The target is urease subunit beta from Haemophilus influenzae: MIPGEYQLAEGDILANVGRKTVKIEVTNSGDRPIQVGSHYHFFETNNALKFDRTLARGMRLNVPSGNAVRFEPGEVKSVELVAFGGNQIIYGFHNQIDGKL

The starting antibody Fv, with heavy (HC) and light (LC) chains each numbered sequentially: VH: QVQLVQSGAEVKKPGASVKVSCKAFGYTFTKDYIHWVRQAPGQGLEWVGWISPASGQTNYAQKFQGRVTMTRDTSISTAYMELSRLRSDDTAVYYCARKNFDTQALDIWGQGTMVTVSS VL: DIQMTQSPSSVSASVGDRVTIACRASESIGDDLNWYQQRPGKAPQLLIYAASNLQSGVPSRFSGSGSGTDFTLTINSLQPEDFATYYCQQVYTYPLTFGGGTKLEIK

Folding the sequences together gives this model.
Amino acid sequence: MIPGEYQLAEGDILANVGRKTVKIEVTNSGDRPIQVGSHYHFFETNNALKFDRTLARGMRLNVPSGNAVRFEPGEVKSVELVAFGGNQIIYGFHNQIDGKL
Amino acid sequence: QVQLVQSGAEVKKPGASVKVSCKAFGYTFTKDYIHWVRQAPGQGLEWVGWISPASGQTNYAQKFQGRVTMTRDTSISTAYMELSRLRSDDTAVYYCARKNFDTQALDIWGQGTMVTVSS
Amino acid sequence: DIQMTQSPSSVSASVGDRVTIACRASESIGDDLNWYQQRPGKAPQLLIYAASNLQSGVPSRFSGSGSGTDFTLTINSLQPEDFATYYCQQVYTYPLTFGGGTKLEIK
Repeated sequence: MIPGEYQLAEGDILANVGRKTVKIEVTNSGDRPIQVGSHYHFFETNNALKFDRTLARGMRLNVPSGNAVRFEPGEVKSVELVAFGGNQIIYGFHNQIDGKL
Repeated sequence: QVQLVQSGAEVKKPGASVKVSCKAFGYTFTKDYIHWVRQAPGQGLEWVGWISPASGQTNYAQKFQGRVTMTRDTSISTAYMELSRLRSDDTAVYYCARKNFDTQALDIWGQGTMVTVSS
Repeated sequence: DIQMTQSPSSVSASVGDRVTIACRASESIGDDLNWYQQRPGKAPQLLIYAASNLQSGVPSRFSGSGSGTDFTLTINSLQPEDFATYYCQQVYTYPLTFGGGTKLEIK
């Protein structure tokens, strides 16, 4: 568990029921498959993936932990994103936004 | 030629509604979101909201929530913004613009539609 | 919401001058900042995206710099067509917000 920038007291665990979700359309404009894991910060995905990145800040794929979504070359796929919850789900974070691992 | 062409100027009374159209040319209408931005006379730019032409999903600035409706018709590559219960301070030029997923910027703008609300 | 503050609100300059326009965000927005030019009676046009990338077809005398909260648009060797109003815009988070604009006038 990583204490984070959420407003939790150190050491507390809080379930975040009803976390923000959004559905987006993603196009793989590249010539190779791209796979994105469930914990990856979607904003930081490969630039060959074309979508509204403003919607993806602080968001990850809303799929079960350990799962991934694969985007085939030329594929357009609708995915659902969910906000990172609290202090406990910040993995795979890149240094492009405030929340770090 | 990539462009967005908007419907003509409108004069409305307070309490009425206005529906502005925005027709896309020269690109795949469903690939990028359409944003609406307004500019009151002599004032700056104010974001109203966006629509996904692919899904019809929308997002509105809080100020317009409950008064604005954005729709689209993909068969004619046209987006619409309807603003209801008009007030004199809704007098503005209303622009549609494409937010390009490559640049994440409003790279193509319509010519604007003047909406005048007066008693 | 992220507030965008531009300065100065207006500037007078001559053809050939170098002009800088500042834009400050109320919180860090990384490089998620765009610049637009609006000539009188016209729609805005994209100049710079992602703080420093020149849009296709925009003359090289325009440049952008900065990251985080402080950003600058620079116009080297002003031309007559550059007299317009300039807006910065953040695309870090919704709602999208614009600076108040900087009107560039001929001296």

Nothing here is measured in a lab: a model predicts the structures, and its assessment of each interface decides the outcome.

What happens if we begin with HC Q104E and LC D32Y? Predicted affinity is lower than for the starting design. HC Q104 hydrogen bonds to the backbone of target F51 and R53, whereas glutamate keeps only the R53 bond and brings a negative charge near target D52. LC Y32 reaches target F43 and H94 but gives up the salt bridge to R57, and hydrogen bonds to target E25 also disappear. Charge repulsion is one plausible cost among several.

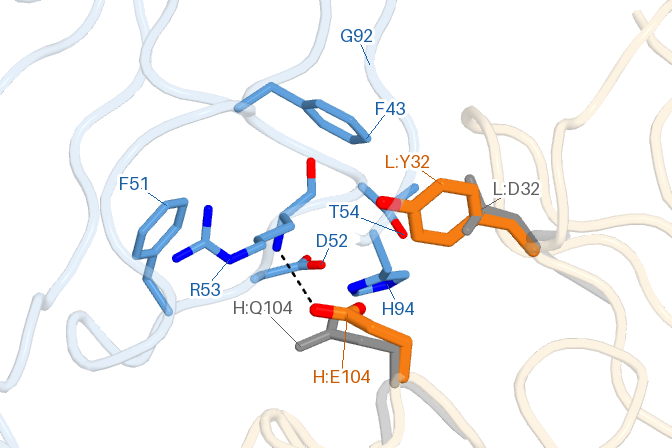
HC Q104E and LC D32Y near target F43, D52, R53 and H94, with old side chains gray, new ones orange and target residues blue. The close-ups each come from a single predicted structure, whose polar contacts are dashed; the text counts only contacts that most of the models share.

And if HC Q104E comes with a different partner, as HC N100D/Q104E? Again predicted affinity is lower. HC position 100 has no steady target contact in either form. HC E104 adds a hydrogen bond to target T54, but still loses F51 and sits near D52. Unlike glutamine, a charged glutamate side chain cannot donate a hydrogen bond, which may make it a poor match here.

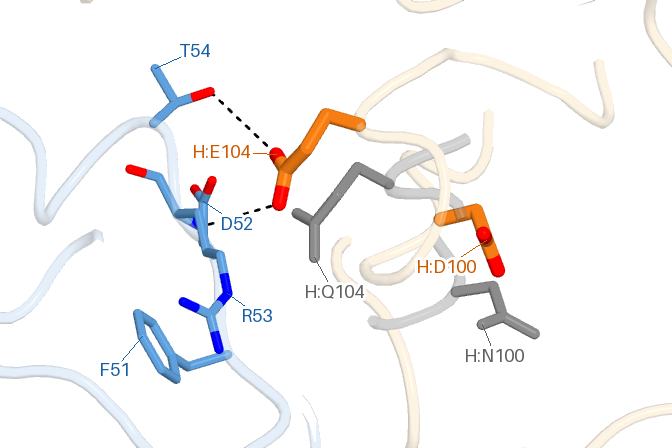
HC N100D/Q104E with target F51, D52, R53 and T54.

What would you expect from HC A54L/K99R? This variant has higher predicted affinity and becomes the running best. HC L54 lies against target E25, as alanine did, and HC R99 keeps lysine's salt bridge to target D52 and hydrogen bond to T54. The larger side chains may fit more snugly, but the unchanged contacts do not explain the gain.

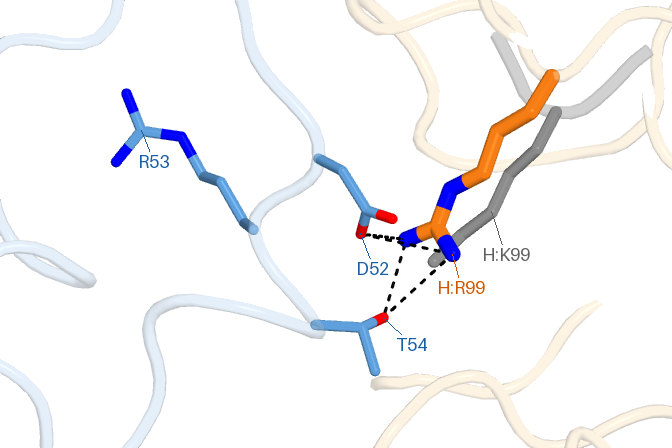
HC K99R beside target D52, R53 and T54.

How does that design respond to HC K31I/Q57Y with LC D32V/T93V? Its predicted affinity drops. HC Y57 rests against target K23 but lacks glutamine's hydrogen bond to that residue's backbone, and LC V32 cannot form the salt bridge to target R57. HC I31 and LC V93 only graze the target. Exchanging polar bonds for mostly light nonpolar contact seems a poor trade.

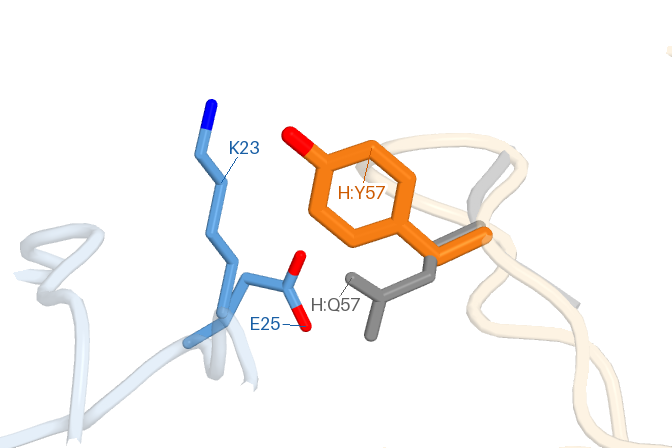
HC Q57Y beside target K23 and E25.

What if lysine returns, in HC I34M/R99K? Predicted affinity is about the same, and the running best stands. HC position 34 has no steady target contact before or after, while lysine and arginine at HC 99 both engage target D52 and T54. The two bases look broadly interchangeable, although the methionine or contact changes elsewhere could mask a difference.

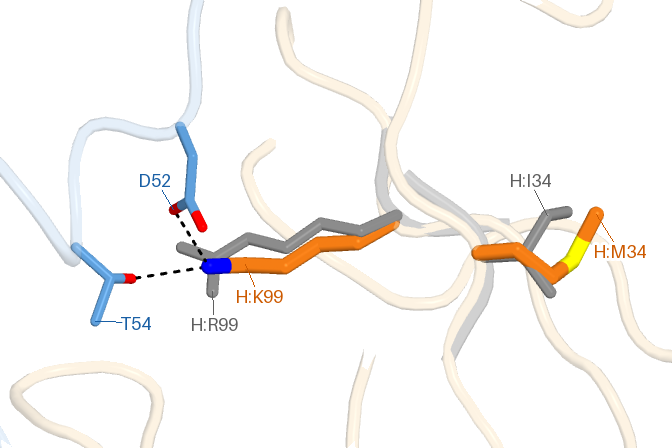
HC I34M/R99K with target D52 and T54, the old binder overlaid on the new pose.

Where does HC S52A with LC V91L take us? To lower predicted affinity. LC position 91 bonds to target T54 through its backbone, so leucine preserves that link. Alanine at HC 52, however, removes the hydroxyl that bonds to target E25. HC Y33 also loses its bond to E25, and HC Q57 its bond to target K23; a new backbone bond from HC S55 to E25 apparently does not compensate.

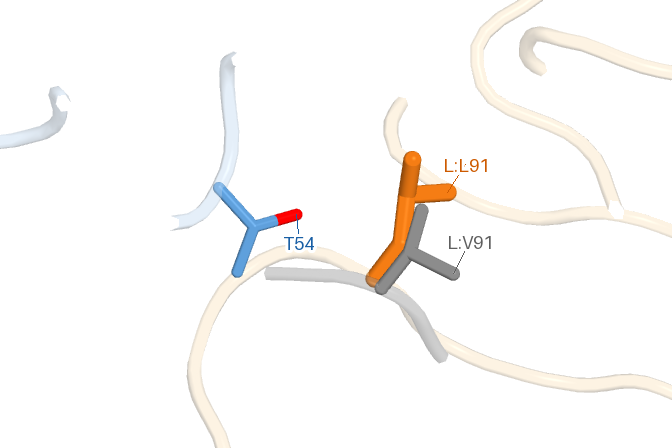
LC V91L beside target T54.

How about HC S52A/R99K together with LC Q55E/T93V? Predicted affinity falls below that of the running best. HC K99 holds on to target D52 and T54, LC E55 has no steady contact, and LC V93 merely brushes T54. HC A52 again forfeits the bond to target E25, and the LC Y92 backbone lets go of target R57. The missing serine is a recurring suspect, though it is not tested alone.

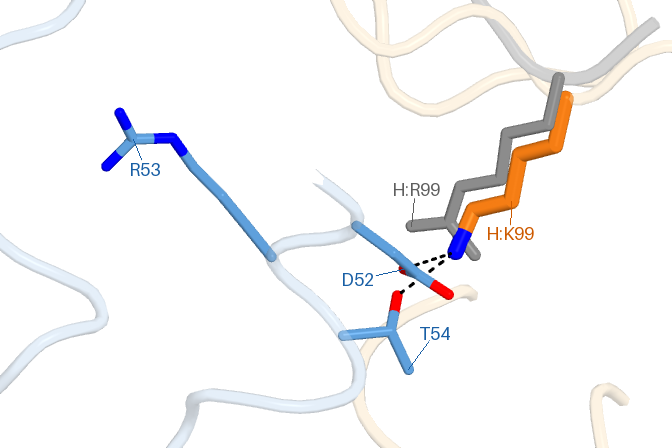
HC R99K with target D52, R53 and T54.

What follows from pairing HC R99Y with LC D32R? Predicted affinity is essentially unchanged, so neither mutation is kept. The salt bridges to target D52 and R57 vanish, and HC Y99 makes only faint contact. Meanwhile LC R32 leans on target F43 and bonds to T54, and HC T58 and Y60 gain bonds to target N95 and Q96, respectively. New contacts may therefore be able to stand in for those salt bridges.

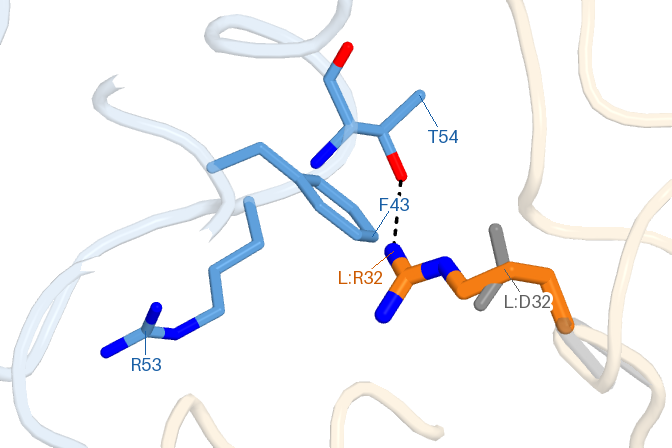
LC D32R near target F43, R53 and T54, the old binder overlaid on the new pose.

What do you make of HC I34L/L54S/R99L with LC D32E? The variant comes out lower in predicted affinity. LC E32 keeps the bridge to target R57 and adds contact with F43, while HC L34 has no steady contact. But HC L99 loses the polar links to target D52 and T54, HC S54 hardly reaches target E25, and HC Y33, S52 and S55 all stop bonding to E25. Those heavy chain losses probably dominate.

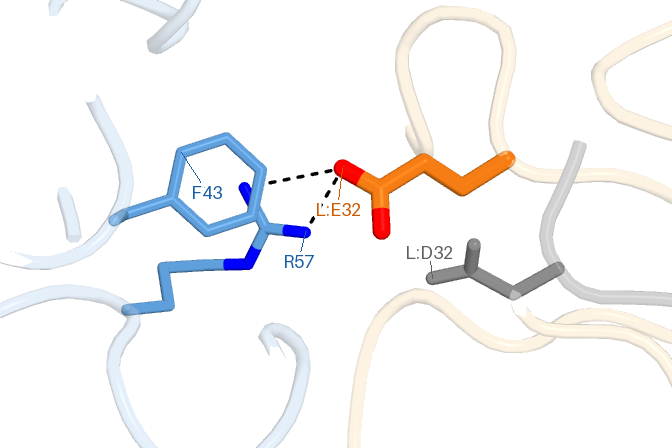
LC D32E with target F43 and R57.

What if only the light chain changes, with LC D32Q/Y92A? Predicted affinity is slightly higher, making this the running best. LC Q32 exchanges the salt bridge to target R57 for contact with F43, and LC A92 still touches R57 but loses its backbone hydrogen bond. The pose shifts, and the bonds from HC Y33 to target E25 and HC Q57 to target K23 go too. These contacts do not readily explain the small gain.

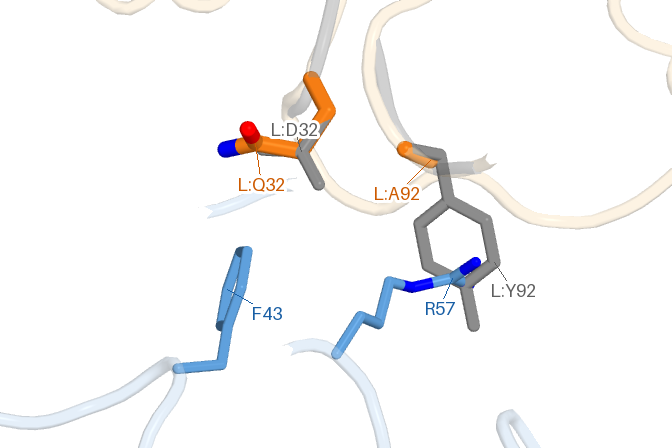
LC D32Q/Y92A near target F43 and R57, the old binder overlaid on the new pose.

How does HC T58N/F101D with LC S28Y/Y94H fare? Predicted affinity is far lower, and the model cannot place the binder reliably. In the running best, HC F101 lies across target K50, F51 and D52, while LC Y94 bonds to D52 and covers T54 and L55. Replacing these aromatics, especially with an aspartate near target D52, plausibly disrupts the core. The other mutations may contribute, since the LC S28 backbone had bonded to target R57.

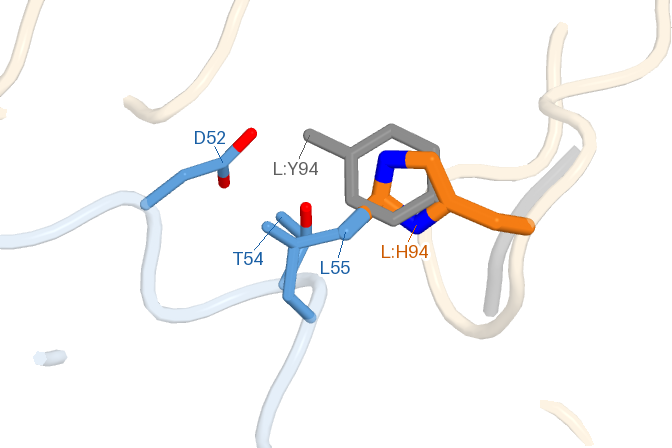
LC Y94H with target D52, T54 and L55, the old binder overlaid on the new pose.

Which way does HC S52A with LC A92Y move the prediction? Toward lower affinity. In a shifted pose, the restored LC tyrosine bonds to target R57 and the backbone of D98, and also contacts I97. HC A52, though, has no steady contact where serine bonded to target E25. Every variant carrying this alanine has lost ground, with different companions each time, which suggests that the hydroxyl matters.

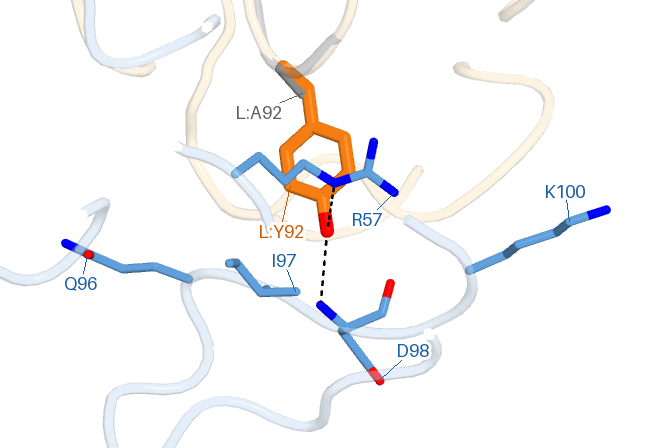
LC A92Y near target R57, I97 and D98, the old binder overlaid on the new pose.

What comes of HC L54R/R99K with LC Q32D/A92Y? Predicted affinity is lower than the running best's. HC R54 forms a salt bridge with target E25 and reaches V76, and the pose shifts. The other mutations restore starting residues, bringing back the bridge from LC D32 to target R57. Added salt bridges evidently guarantee nothing; arginine may be costly to strip of water here, but the contacts leave the cause open.

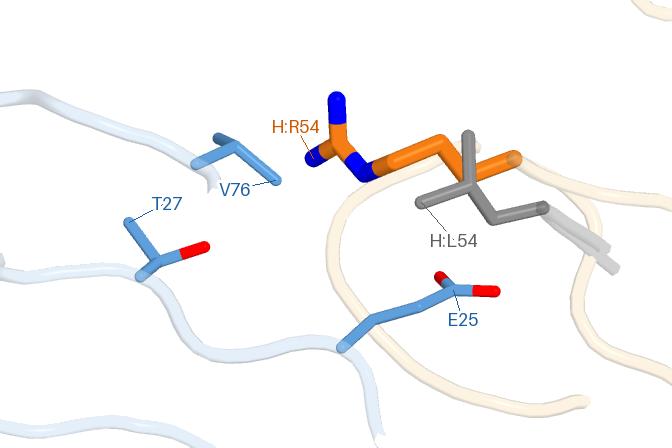
HC L54R beside target E25, T27 and V76.

And HC T58N combined with LC I29E/T93E/L96H? Predicted affinity falls sharply, with no trustworthy pose to inspect. Beforehand, HC T58 has no steady contact, LC I29 skims target R57, and LC T93 and L96 skim target T54. Such light contacts hardly explain the loss. Perhaps polar replacements for the hydrophobic LC I29 and L96 disturb the shape of the binding loops.

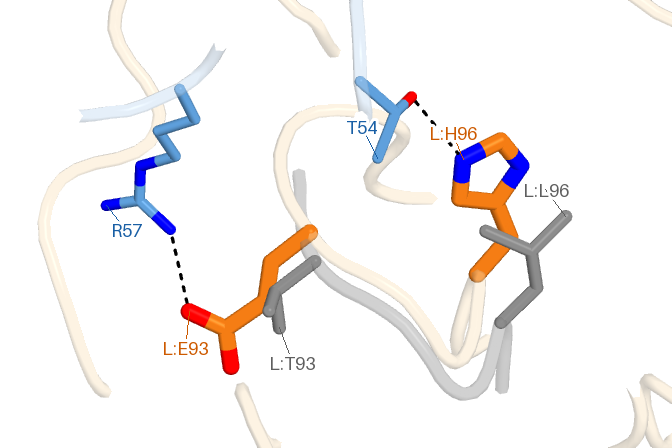
LC T93E/L96H with target T54 and R57.

What is your guess for HC Q57Y/R99Y/Q104S with LC A92Y? This combination lowers predicted affinity. HC Y99 bonds to target T54 but cannot form a salt bridge with D52, and the short HC S104 loses the bonds to the backbone of target F51 and R53. In the shifted pose, HC Y57 settles against target K23 and E25 and LC Y92 regains its backbone bond to R57, apparently too little to offset the losses.

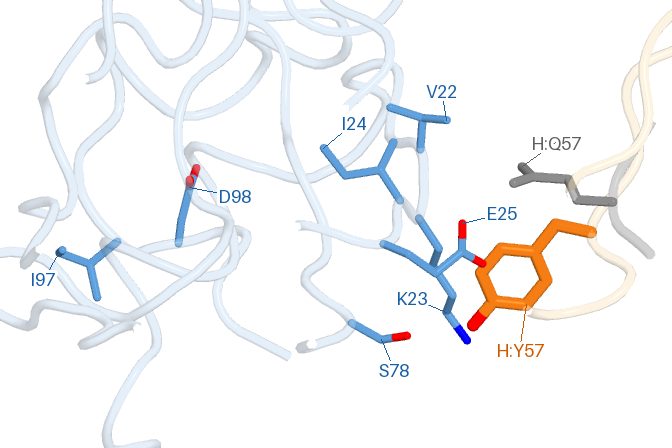
HC Q57Y near target V22, K23, I24 and E25.

What does HC D32L/I34M with LC Q32E/A92Y do? It raises predicted affinity and becomes the running best. LC E32 keeps glutamine's contact with target F43 and adds a salt bridge to R57, while LC Y92 recovers the backbone bond to R57. As the pose shifts, HC Q57 bonds to target K23 again and HC R99 rests against D52. Neither HC mutation contacts the target steadily, but they may shape their loop, so the credit belongs to the set.

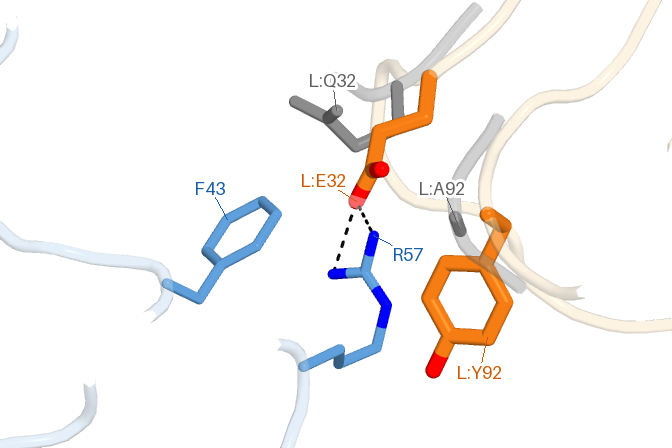
LC Q32E/A92Y beside target F43 and R57.

How does this design take HC L54N with LC Y94K? Predicted affinity is much lower, and the binding pose becomes uncertain. HC L54 had rested on target E25, and LC Y94 on target D52, T54 and L55. Lysine might seem a natural partner for D52, but it lacks the ring's broad surface. Both variants that replace LC Y94 fall steeply, implicating it without isolating it.

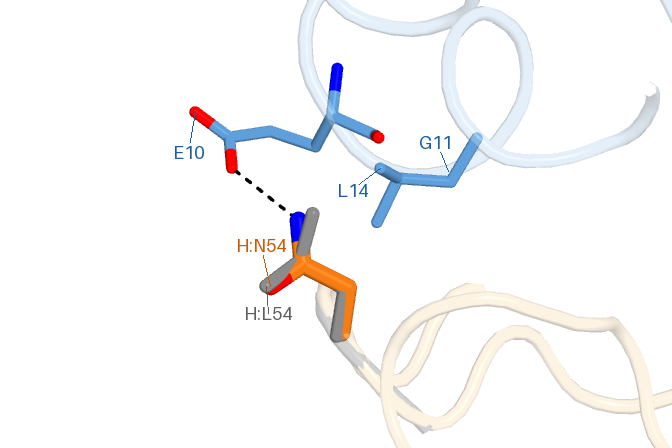
HC L54N with target E10, G11 and L14, the old binder overlaid on the new pose.

The best design overall thus carries HC D32L/I34M/A54L/K99R and LC D32E. Its interface is confidently modelled, and its predicted affinity is far higher than at the start.

Its sequence is: VH: QVQLVQSGAEVKKPGASVKVSCKAFGYTFTKLYMHWVRQAPGQGLEWVGWISPLSGQTNYAQKFQGRVTMTRDTSISTAYMELSRLRSDDTAVYYCARRNFDTQALDIWGQGTMVTVSS VL: DIQMTQSPSSVSASVGDRVTIACRASESIGDELNWYQQRPGKAPQLLIYAASNLQSGVPSRFSGSGSGTDFTLTINSLQPEDFATYYCQQVYTYPLTFGGGTKLEIK

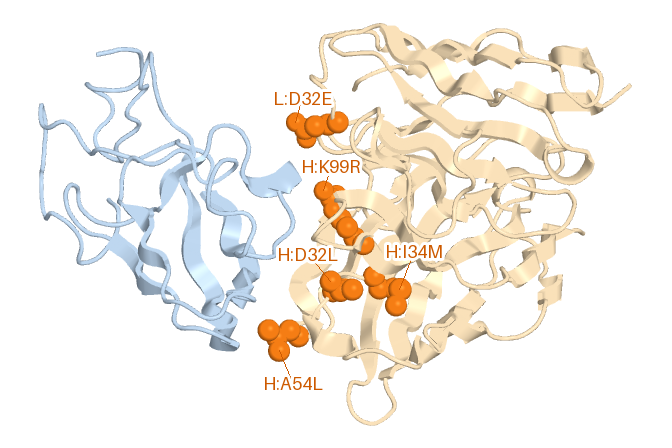
The whole final complex, with the target pale blue, the binder pale orange and side chains that differ from the start as orange spheres.

So what does this target want from a binder? Along target K50 to L55, the predictions favor aromatic cover from HC Y33, W50 and F101 and especially LC Y94. Polar partners complete that patch: HC D102 for target K50, arginine or lysine at HC 99 for target D52 and T54, and a neutral glutamine at HC 104 for the target backbone.

Around target E25, they favor hydroxyls at HC S52 and S55, with leucine at HC 54 and HC Q57 bonding to the backbone of target K23. At target F43 and R57, the preferred design has LC E32 reaching both and LC Y92 lying against R57, although other combinations are tolerated there.

The predictions argue against acids near target D52, removing the HC S52 hydroxyl, replacing the central aromatics, and making LC I29 and L96 polar. Since every variant combines mutations, each of these preferences remains an inference.